# Refining a nanobody against a bacterial DUF86 protein

The target was a bacterial DUF86 domain-containing protein.

Target sequence: MLDKERIQERLKTILRERSLLTDFVGISFEEFNNDKNIHEYYGTLHHLQIALQAVLDISQHITSQLLLGRYKKNREVFPLLAKKKIITKEISNKMEKAIGARNIFVHQYEDVDPKEIYNIIQNNLSDFDEFVSQIDKFLQRSS

Starting nanobody, numbered sequentially along the chain: DVQLQASGGGSVQAGGSLRLSCVASQNISGFFLLGWYRQVPGSQRERVALINFGITDYAGSVEGRFTISRDNAKNSIYLQMNNLKPEDSAVYYCRAIPQSSYWGQGTQVTVSS

Modelled complex:
């Protein structure tokens, strides 16, 4: 049985954490990658990691409670959600890619390319918003 | 860029209520994330409330007192502020997220004790 309260708290977490990244939209890469802003840079990695973990937690919970299938890698949960039309294939593909990138954050902090983080912040934050919207719509129909 | 214009500020005594409005230059039905922010002179701008269609999030200091809503037919978002405190005094801004660095003039809210 879906724990709707748990899912809703994770959806709020996604919005809050991704909104904190909005402060970096529109700044230059030179400003973003400036050594005097190093604490802010690591903050962006942290916020992105929390948002992506919440996306993953929601997706795993739904997959497990609704018996949508088995998977080996965490990112494989998203095609299962898309097959059941809980999220679109487009959002599934975007989240698979984002979760793959997250594994690099966890294991190889020094190997993270600041340009890739910058590009995610400038161009991909709306993917979180669409995921939240699609999960919320799914919850409304499941009541 | 979409332009958003905030209004509805004013002076009110503590415990009072105000309703802020923000009108967009274009249809907001396609905006996945909208928000209200506030700033006291000399401080950084802080998040007050976010709305993603049906999901909302609030700063802890305003939770239970403020309500964000959207009306797509009027291209507007609102902030209902109840049980106002002097600490809520600030310039309030609305934003479609992500937005350019433009914040506009905002609307002043002043709460007297």
């Amino acid at each position: 049985m879906l724990d709707k309260e748990r899912i809703q708290e994770r959806l709020k977490t996604i919005l809050r954490e991704r909104s904190l990244l909005t402060d970096f939209v529109g700044i230059s890469f030179e400003e973003f990658n400036n050594d005097k802003n190093i604490h802010e840079y690591y903050g962006t990695l942290h916020h992105l990691q929390i948002a992506l973990q919440a996306v993953l937690d929601i997706s795993q919970h739904i997959t497990s409670q609704l018996l949508l299938g088995r998977y080996k890698k965490n990112r494989e949960v998203f095609p299962l959600l898309a097959k059941k039309k809980i999220i679109t294939k487009e959002i599934s593909n975007k989240m698979e890619k984002a979760i793959g990138a997250r594994n690099i954050f966890v294991h190889q902090y020094e190997d993270v390319d600041p340009k890739e983080i910058y590009n995610i912040i400038q161009n991909n934050l709306s993917d979180f918003d669409e995921f939240v919207s699609q999960i919320d719509k799914f919850l409304q129909r499941s009541s | 860029d979409v332009q958003l214009q905030a209004s509805g500020g004013g002076s009110v005594q503590a415990g009072g209520s105000l309703r802020l409005s923000c009108v967009a230059s274009q249809n907001i039905s396609g905006f996945f994330l909208l928000g209200w922010y506030r700033q006291v002179p000399g401080s950084q701008r802080e998040r007050v409330a976010l709305i993603n269609f049906g999901i909302t999030d609030y700063a802890g200091s305003v939770e239970g007192r403020f309500t964000i809503s959207r009306d797509n037919a009027k291209n507007s978002i609102y902030l209902q502020m109840n049980n106002l405190k002097p600490e809520d005094s600030a310039v309030y801004y609305c934003r479609a997220i992500p937005q350019s660095s433009y914040w506009g003039q905002g609307t002043q809210v002043t709460v007297s004790s």

All structures and binding outcomes here were predicted by computer rather than measured.

## Round 1: L33F and L50V

Together, L33F in CDR1 and L50V in CDR2 were predicted to destabilize the complex severely. The binder's Leu33 had rested against target Leu15, Arg18 and Asp129, and its Leu50 against target Leu15 and Ser19. The variant could not be placed reliably. Enlarging one leucine while shortening the other may have spoiled their shared fit around target Leu15.

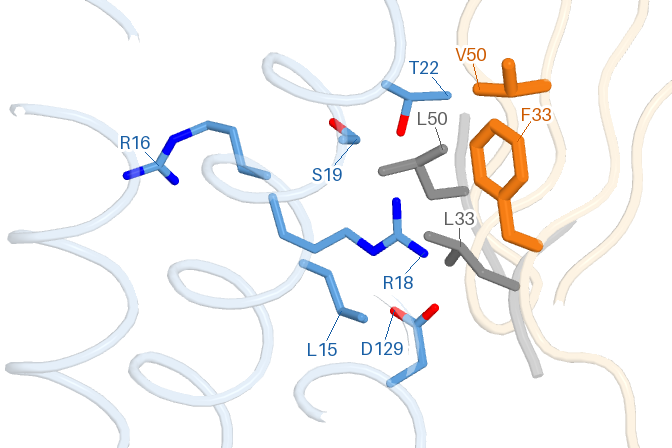
L33F and L50V near target Leu15, Arg18, Ser19 and Asp129, with old side chains in gray, new ones in orange and target residues in blue. In every panel, a dashed line is a polar contact in that particular model; some don't hold up in repeat predictions, and the text doesn't count them.

## Round 2: L33I and T56V

With L33I and the CDR2 substitution T56V, predicted binding was far weaker. No dependable arrangement of the complex emerged. Binder Thr56 had only grazed target Lys12, making the more engaged Leu33 the likelier source of trouble. Isoleucine is just as hydrophobic as leucine, but it branches closer to the backbone and may not fit the same space.

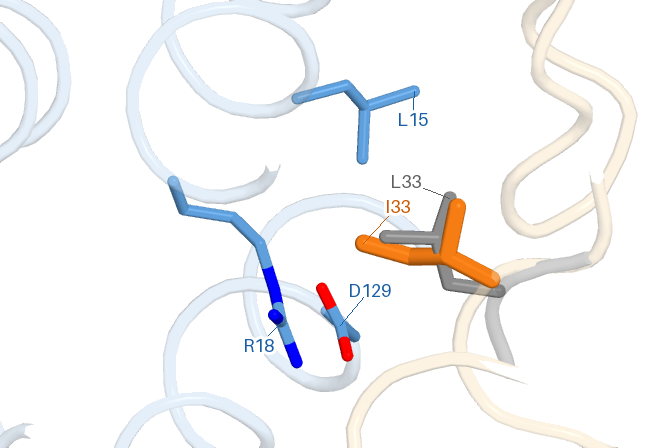
L33I, overlaid on the working design's pose, beside target Leu15, Arg18 and Asp129.

## Round 3: F32R and I55H

The pairing of F32R in CDR1 with I55H in CDR2 was expected to hurt greatly. Binder Phe32 had lain across target Asp129, Glu130 and Ser133, while binder Ile55 had met target Leu11, Leu15, Val132 and Asp136. Arginine might seem suited to acidic neighbors, but it removed a flat ring, and histidine brought polarity to a largely hydrophobic patch. The variant's placement was uncertain, and either change could have been responsible.

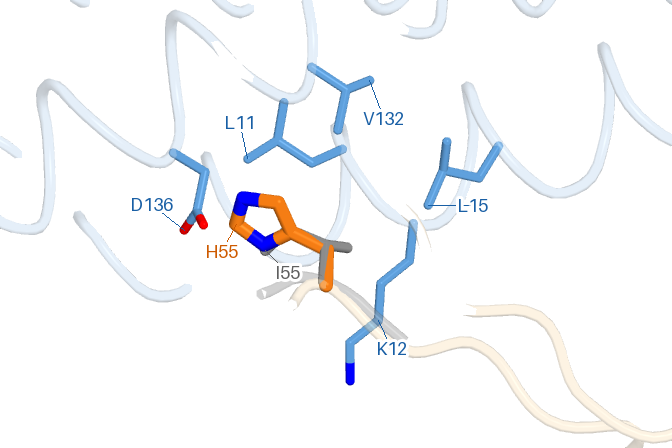
I55H, overlaid on the working design's pose, among target Leu11, Leu15, Val132 and Asp136.

## Round 4: L33G and T56S

Predicted binding was again much weaker with L33G and T56S. Glycine left no side chain to fill Leu33's place against target Leu15, Arg18 and Asp129, whereas serine merely trimmed a peripheral binder residue. Lost packing at position 33 was the more plausible cause, although there was no trustworthy structure to confirm it.

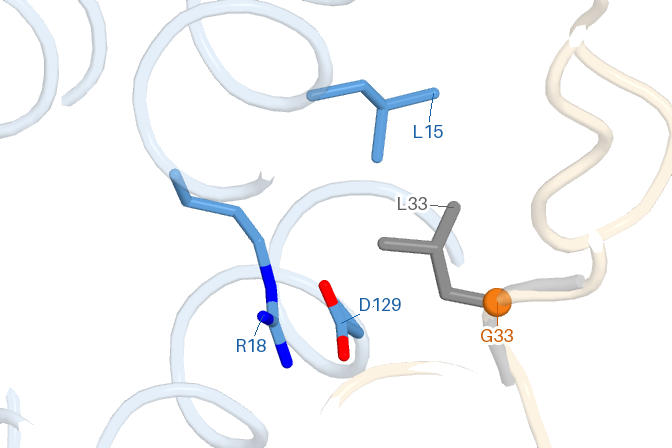
L33G, superimposed on the working design's pose, with target Leu15, Arg18 and Asp129.

## Round 5: N52D and I97L

Combining N52D in CDR2 with I97L in CDR3 was predicted to destabilize the complex sharply. Binder Asn52 had touched target Leu15 and Val132 and hydrogen-bonded to the backbone of Asp129, and binder Ile97 had leaned on target Thr22. The new contacts could not be established. A charged aspartate cannot donate a side-chain hydrogen bond as asparagine does, and it may also have been repelled by target Asp129, though I97L could have contributed.

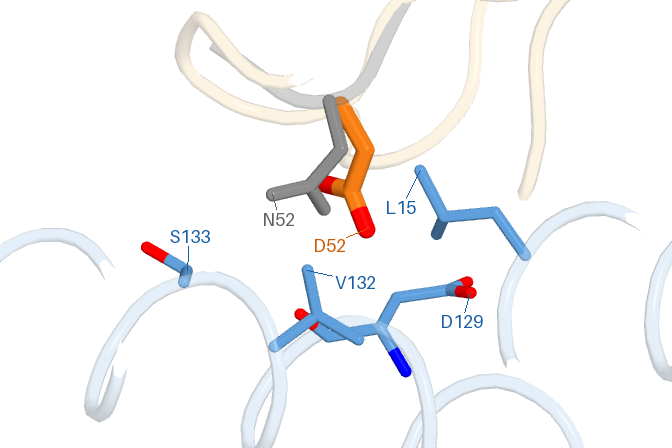
N52D, overlaid on the working design's pose, near target Leu15, Asp129 and Val132.

## Round 6: F53G

The single CDR2 substitution F53G made predicted binding far stronger. Binder Phe53 had only brushed target Ser133, and glycine likewise made little contact, now with target Asp136. Next door, however, the backbone of binder Gly54 gained a hydrogen bond to Asp136. Replacing an underused ring with flexible glycine probably let the loop settle against the target helix.

The gain came even though binder Arg95 lost its salt bridge to target Asp23 and binder Ile97 drew back from target Thr22. This variant became the working design.

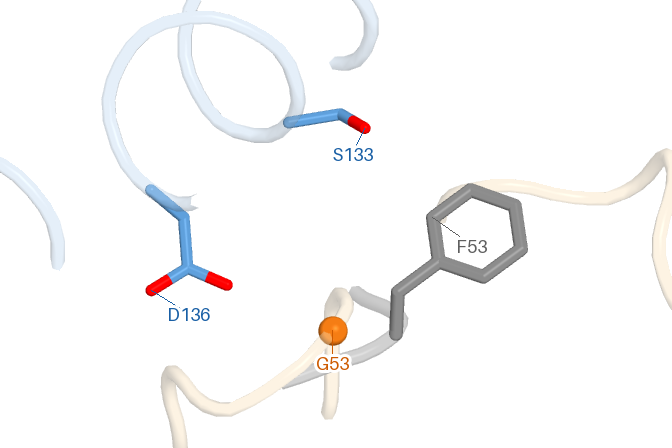
F53G beside target Ser133 and Asp136.

## Round 7: D57E and I97F

D57E in CDR2 and I97F in CDR3 were jointly expected to help. In the working design, Asp57 had only skimmed target Lys12, Leu15 and Arg16. The longer glutamate packed against them and formed a salt bridge with Arg16. Similarly, where binder Ile97 had made glancing contacts, Phe97 lay against target Arg18, Ser19 and Thr22, and binder Arg95 also came to rest on Thr22.

Both substitutions seemed to close gaps through added reach, though their shares could not be separated. Both were carried forward.

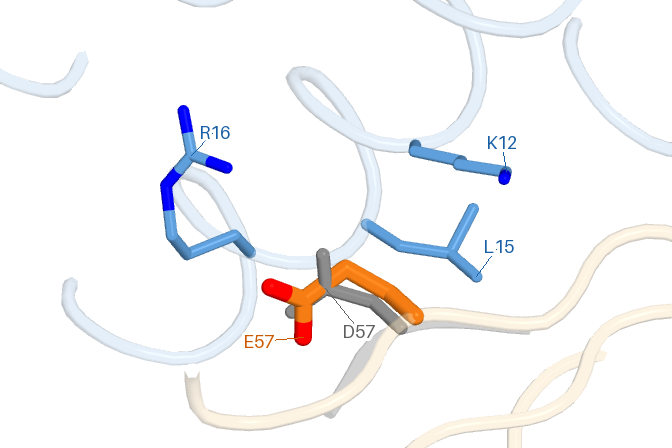
D57E with target Lys12, Leu15 and Arg16.

## Round 8: I51Y and S100Q

Introducing I51Y in CDR2 and S100Q in CDR3 left predicted binding far weaker. Binder Ile51 had scarcely met target Leu15, and binder Ser100 had only grazed target Thr22 and Val25, so the old contacts did not explain the loss. The variant had no reliable placement. Position 51 usually points into the nanobody's own fold, where a bulky tyrosine might have distorted CDR2.

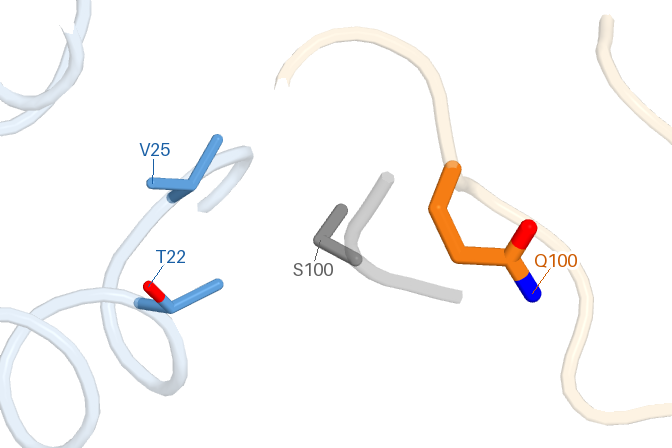
S100Q, superimposed on the working design's pose, near target Thr22 and Val25.

## Round 9: R95M

On its own, R95M in CDR3 was expected to hurt. Methionine touched target Thr22 as arginine had, and binder Asn52 even gained contact with target Ser133, so packing did not account for the result. The missing positive charge may have mattered, since target Asp23 could attract arginine even without a direct salt bridge. Arg95 was retained.

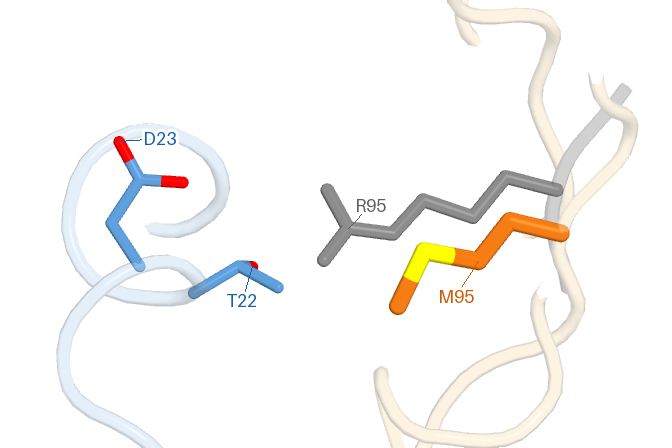
R95M beside target Thr22 and Asp23.

## Round 10: L33Y and G54S

L33Y with the CDR2 substitution G54S was predicted to destabilize the complex greatly. Binder Tyr33 kept leucine's partners and added target Ser19, while binder Ser54 kept the backbone hydrogen bond to target Asp136 and added one through its hydroxyl.

Elsewhere, however, binder Arg95 lost its packing on target Thr22, and binder Phe97 lost its hold on target Arg18 and Ser19. The larger tyrosine may have crowded CDR3 away from that surface, so that a local gain cost more among its neighbors.

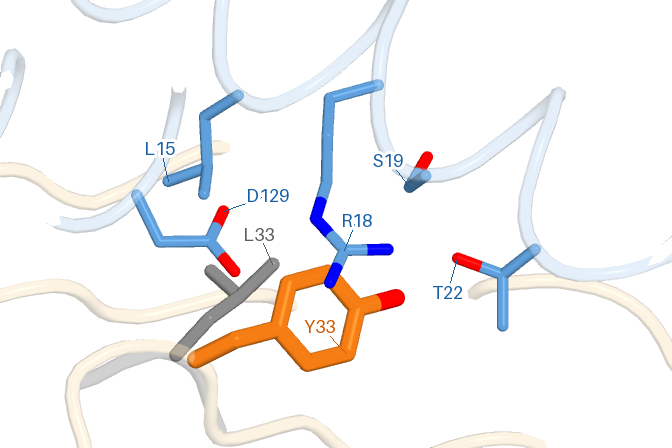
L33Y among target Leu15, Arg18, Ser19, Thr22 and Asp129.

## Round 11: G54S and P98T

When G54S was paired with P98T in CDR3, predicted binding was stronger. Binder Ser54 again added a side-chain hydrogen bond to target Asp136. Binder Pro98 had hardly reached target Thr22, whereas Thr98 hydrogen-bonded through its backbone to target Arg18. The adjacent binder Gln99 now packed against target Asn123 and hydrogen-bonded to the backbone of Asn124 and Leu125.

Removing proline's rigid ring may have freed CDR3 to make these contacts, although neither substitution was tested alone. Both entered the working design. The result also pointed to L33Y as the likelier culprit in round 10.

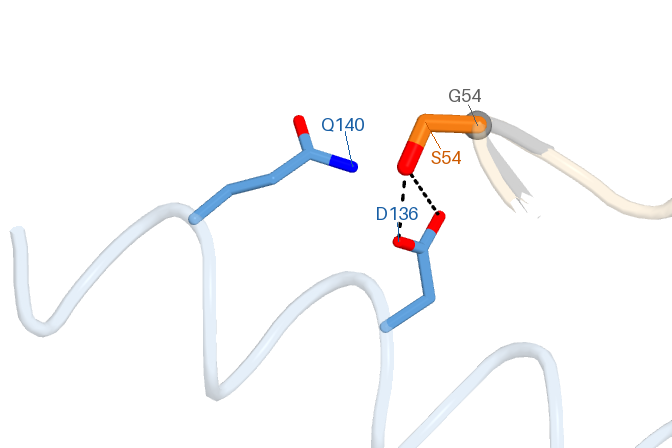
G54S with target Asp136 and Gln140.

## Round 12: E57D and F97Y

E57D and F97Y together left predicted binding essentially unchanged. Binder Asp57 packed less extensively than glutamate but held on to target Lys12 and the salt bridge with Arg16. Binder Tyr97 covered target Arg18, Ser19 and Thr22 just as phenylalanine had. An acid and an aromatic ring apparently sufficed here, unless opposing effects canceled. The working design kept Glu57 and Phe97.

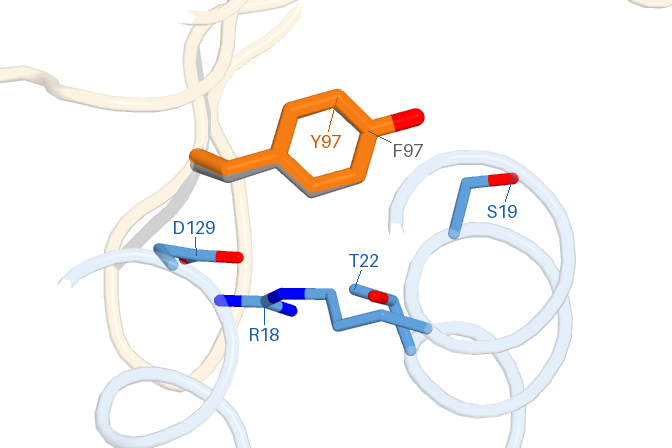
F97Y near target Arg18, Ser19, Thr22 and Asp129.

## Round 13: I55V

I55V was expected neither to help nor to hurt appreciably. Like binder Ile55, valine nestled against target Leu11, Lys12, Leu15 and Asp136, and it also met Val132. This patch seemed to accept a slightly smaller branched hydrophobic side chain. With no clear advantage to valine, Ile55 stayed.

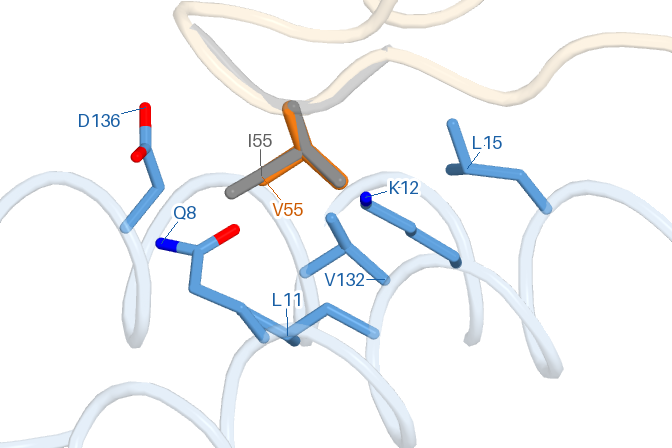
I55V among target Leu11, Lys12, Leu15, Val132 and Asp136.

## Round 14: L50D

Predicted binding weakened with L50D. Binder Leu50 had packed against target Leu15 and Ser19, and aspartate exchanged that packing for a hydrogen bond to Ser19. The new bond probably could not repay the cost of losing hydrophobic contact and placing a charge near target Leu15.

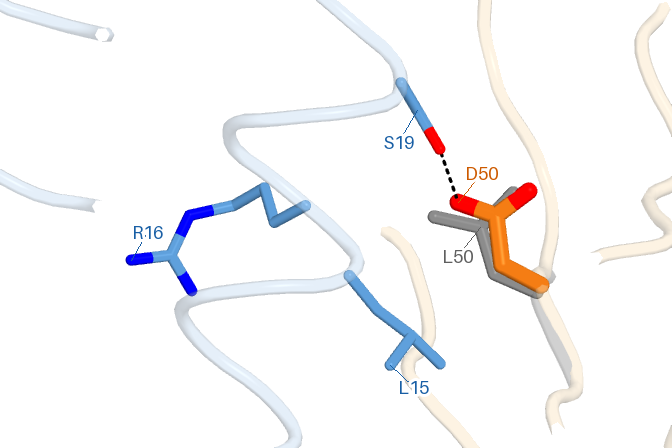
L50D beside target Leu15, Arg16 and Ser19.

## Round 15: L50T and N52D

L50T combined with N52D was expected to hurt severely. Both original binder residues had touched target Leu15, and Asn52 had also bonded to the backbone of target Asp129. As in round 5, a variant carrying Asp52 found no convincing position on the target. That repetition cast suspicion on the aspartate, but it was never tested alone, and the smaller, more polar Thr50 may also have cost packing.

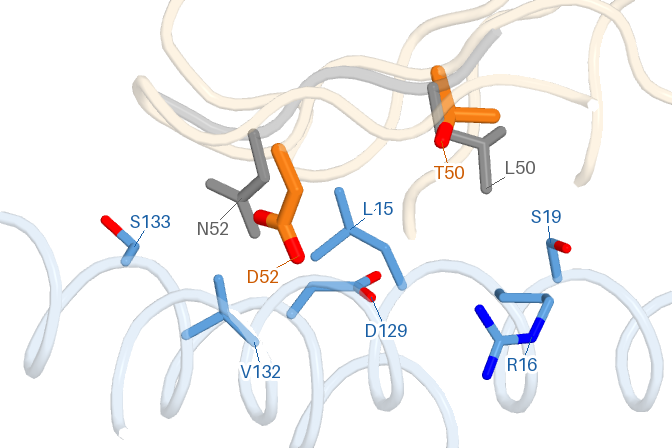
N52D and L50T, overlaid on the working design's pose, with target Leu15, Ser19, Asp129 and Val132.

## Round 16: I51M and I55P

The CDR2 pair I51M and I55P was predicted to destabilize the complex by a wide margin. Binder Ile51 had been marginal at the interface, while Ile55 had sat against target Leu11, Lys12, Leu15 and Asp136. The variant's geometry was too uncertain to interpret. Proline may have bent the loop away from this patch, or methionine may have disturbed the loop's internal support.

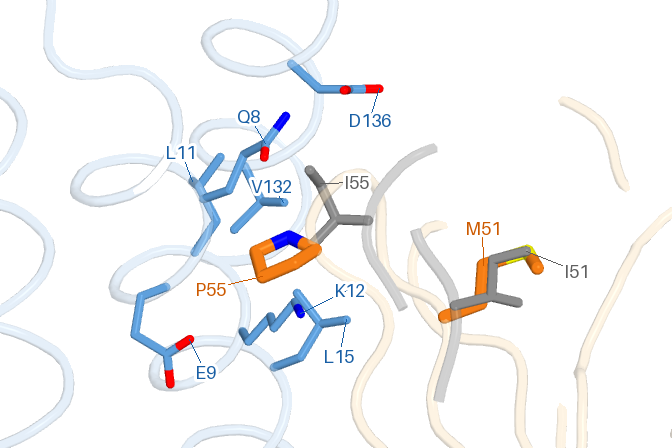
I55P and I51M, superimposed on the working design's pose, near target Leu11, Lys12, Leu15 and Asp136.

## The final design

The best design was the one from round 11, carrying F53G, G54S, D57E, I97F and P98T. Its predicted binding was far stronger than that of the starting nanobody, and its interface was modelled with confidence.

Final sequence: DVQLQASGGGSVQAGGSLRLSCVASQNISGFFLLGWYRQVPGSQRERVALINGSITEYAGSVEGRFTISRDNAKNSIYLQMNNLKPEDSAVYYCRAFTQSSYWGQGTQVTVSS

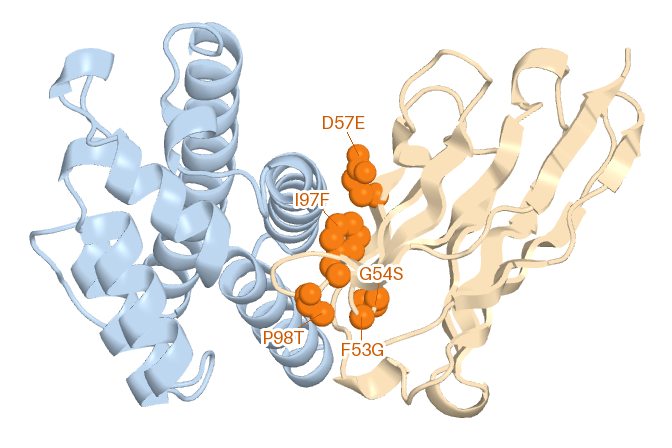
The whole final complex, with the target in pale blue, the binder in pale orange and side chains that differ from the start as orange spheres.

## What this target wants from a binder

The predictions favored close hydrophobic packing around target Leu15, supplied by leucines at binder positions 33 and 50 and isoleucine or valine at 55. Binder Phe32 and Asn52 engaged the helix bearing target Asp129, through a flat ring and a neutral amide respectively. The evidence for positions 32, 33 and 52 came only from paired substitutions.

Around that core, the favored binder had glycine at 53, serine at 54 bonding to target Asp136, and an acid at 57 facing target Arg16. In CDR3 it had Arg95, which formed a salt bridge with target Asp23 in the final model, and an aromatic ring at 97 over target Arg18, Ser19 and Thr22. Binder Thr98 and Gln99 extended the hydrogen bonding to target Arg18 and the backbone from Asn124 to Ser126.

The predictions disfavored aspartate at binder position 50 and methionine at 95. They also went against pairs that resized or reshaped Leu33, replaced Phe32 or Ile51, put aspartate at 52, or put histidine or proline at 55. New contacts were best added around the edge of the interface, with the residues packing against target Leu15 kept similar in shape and chemistry.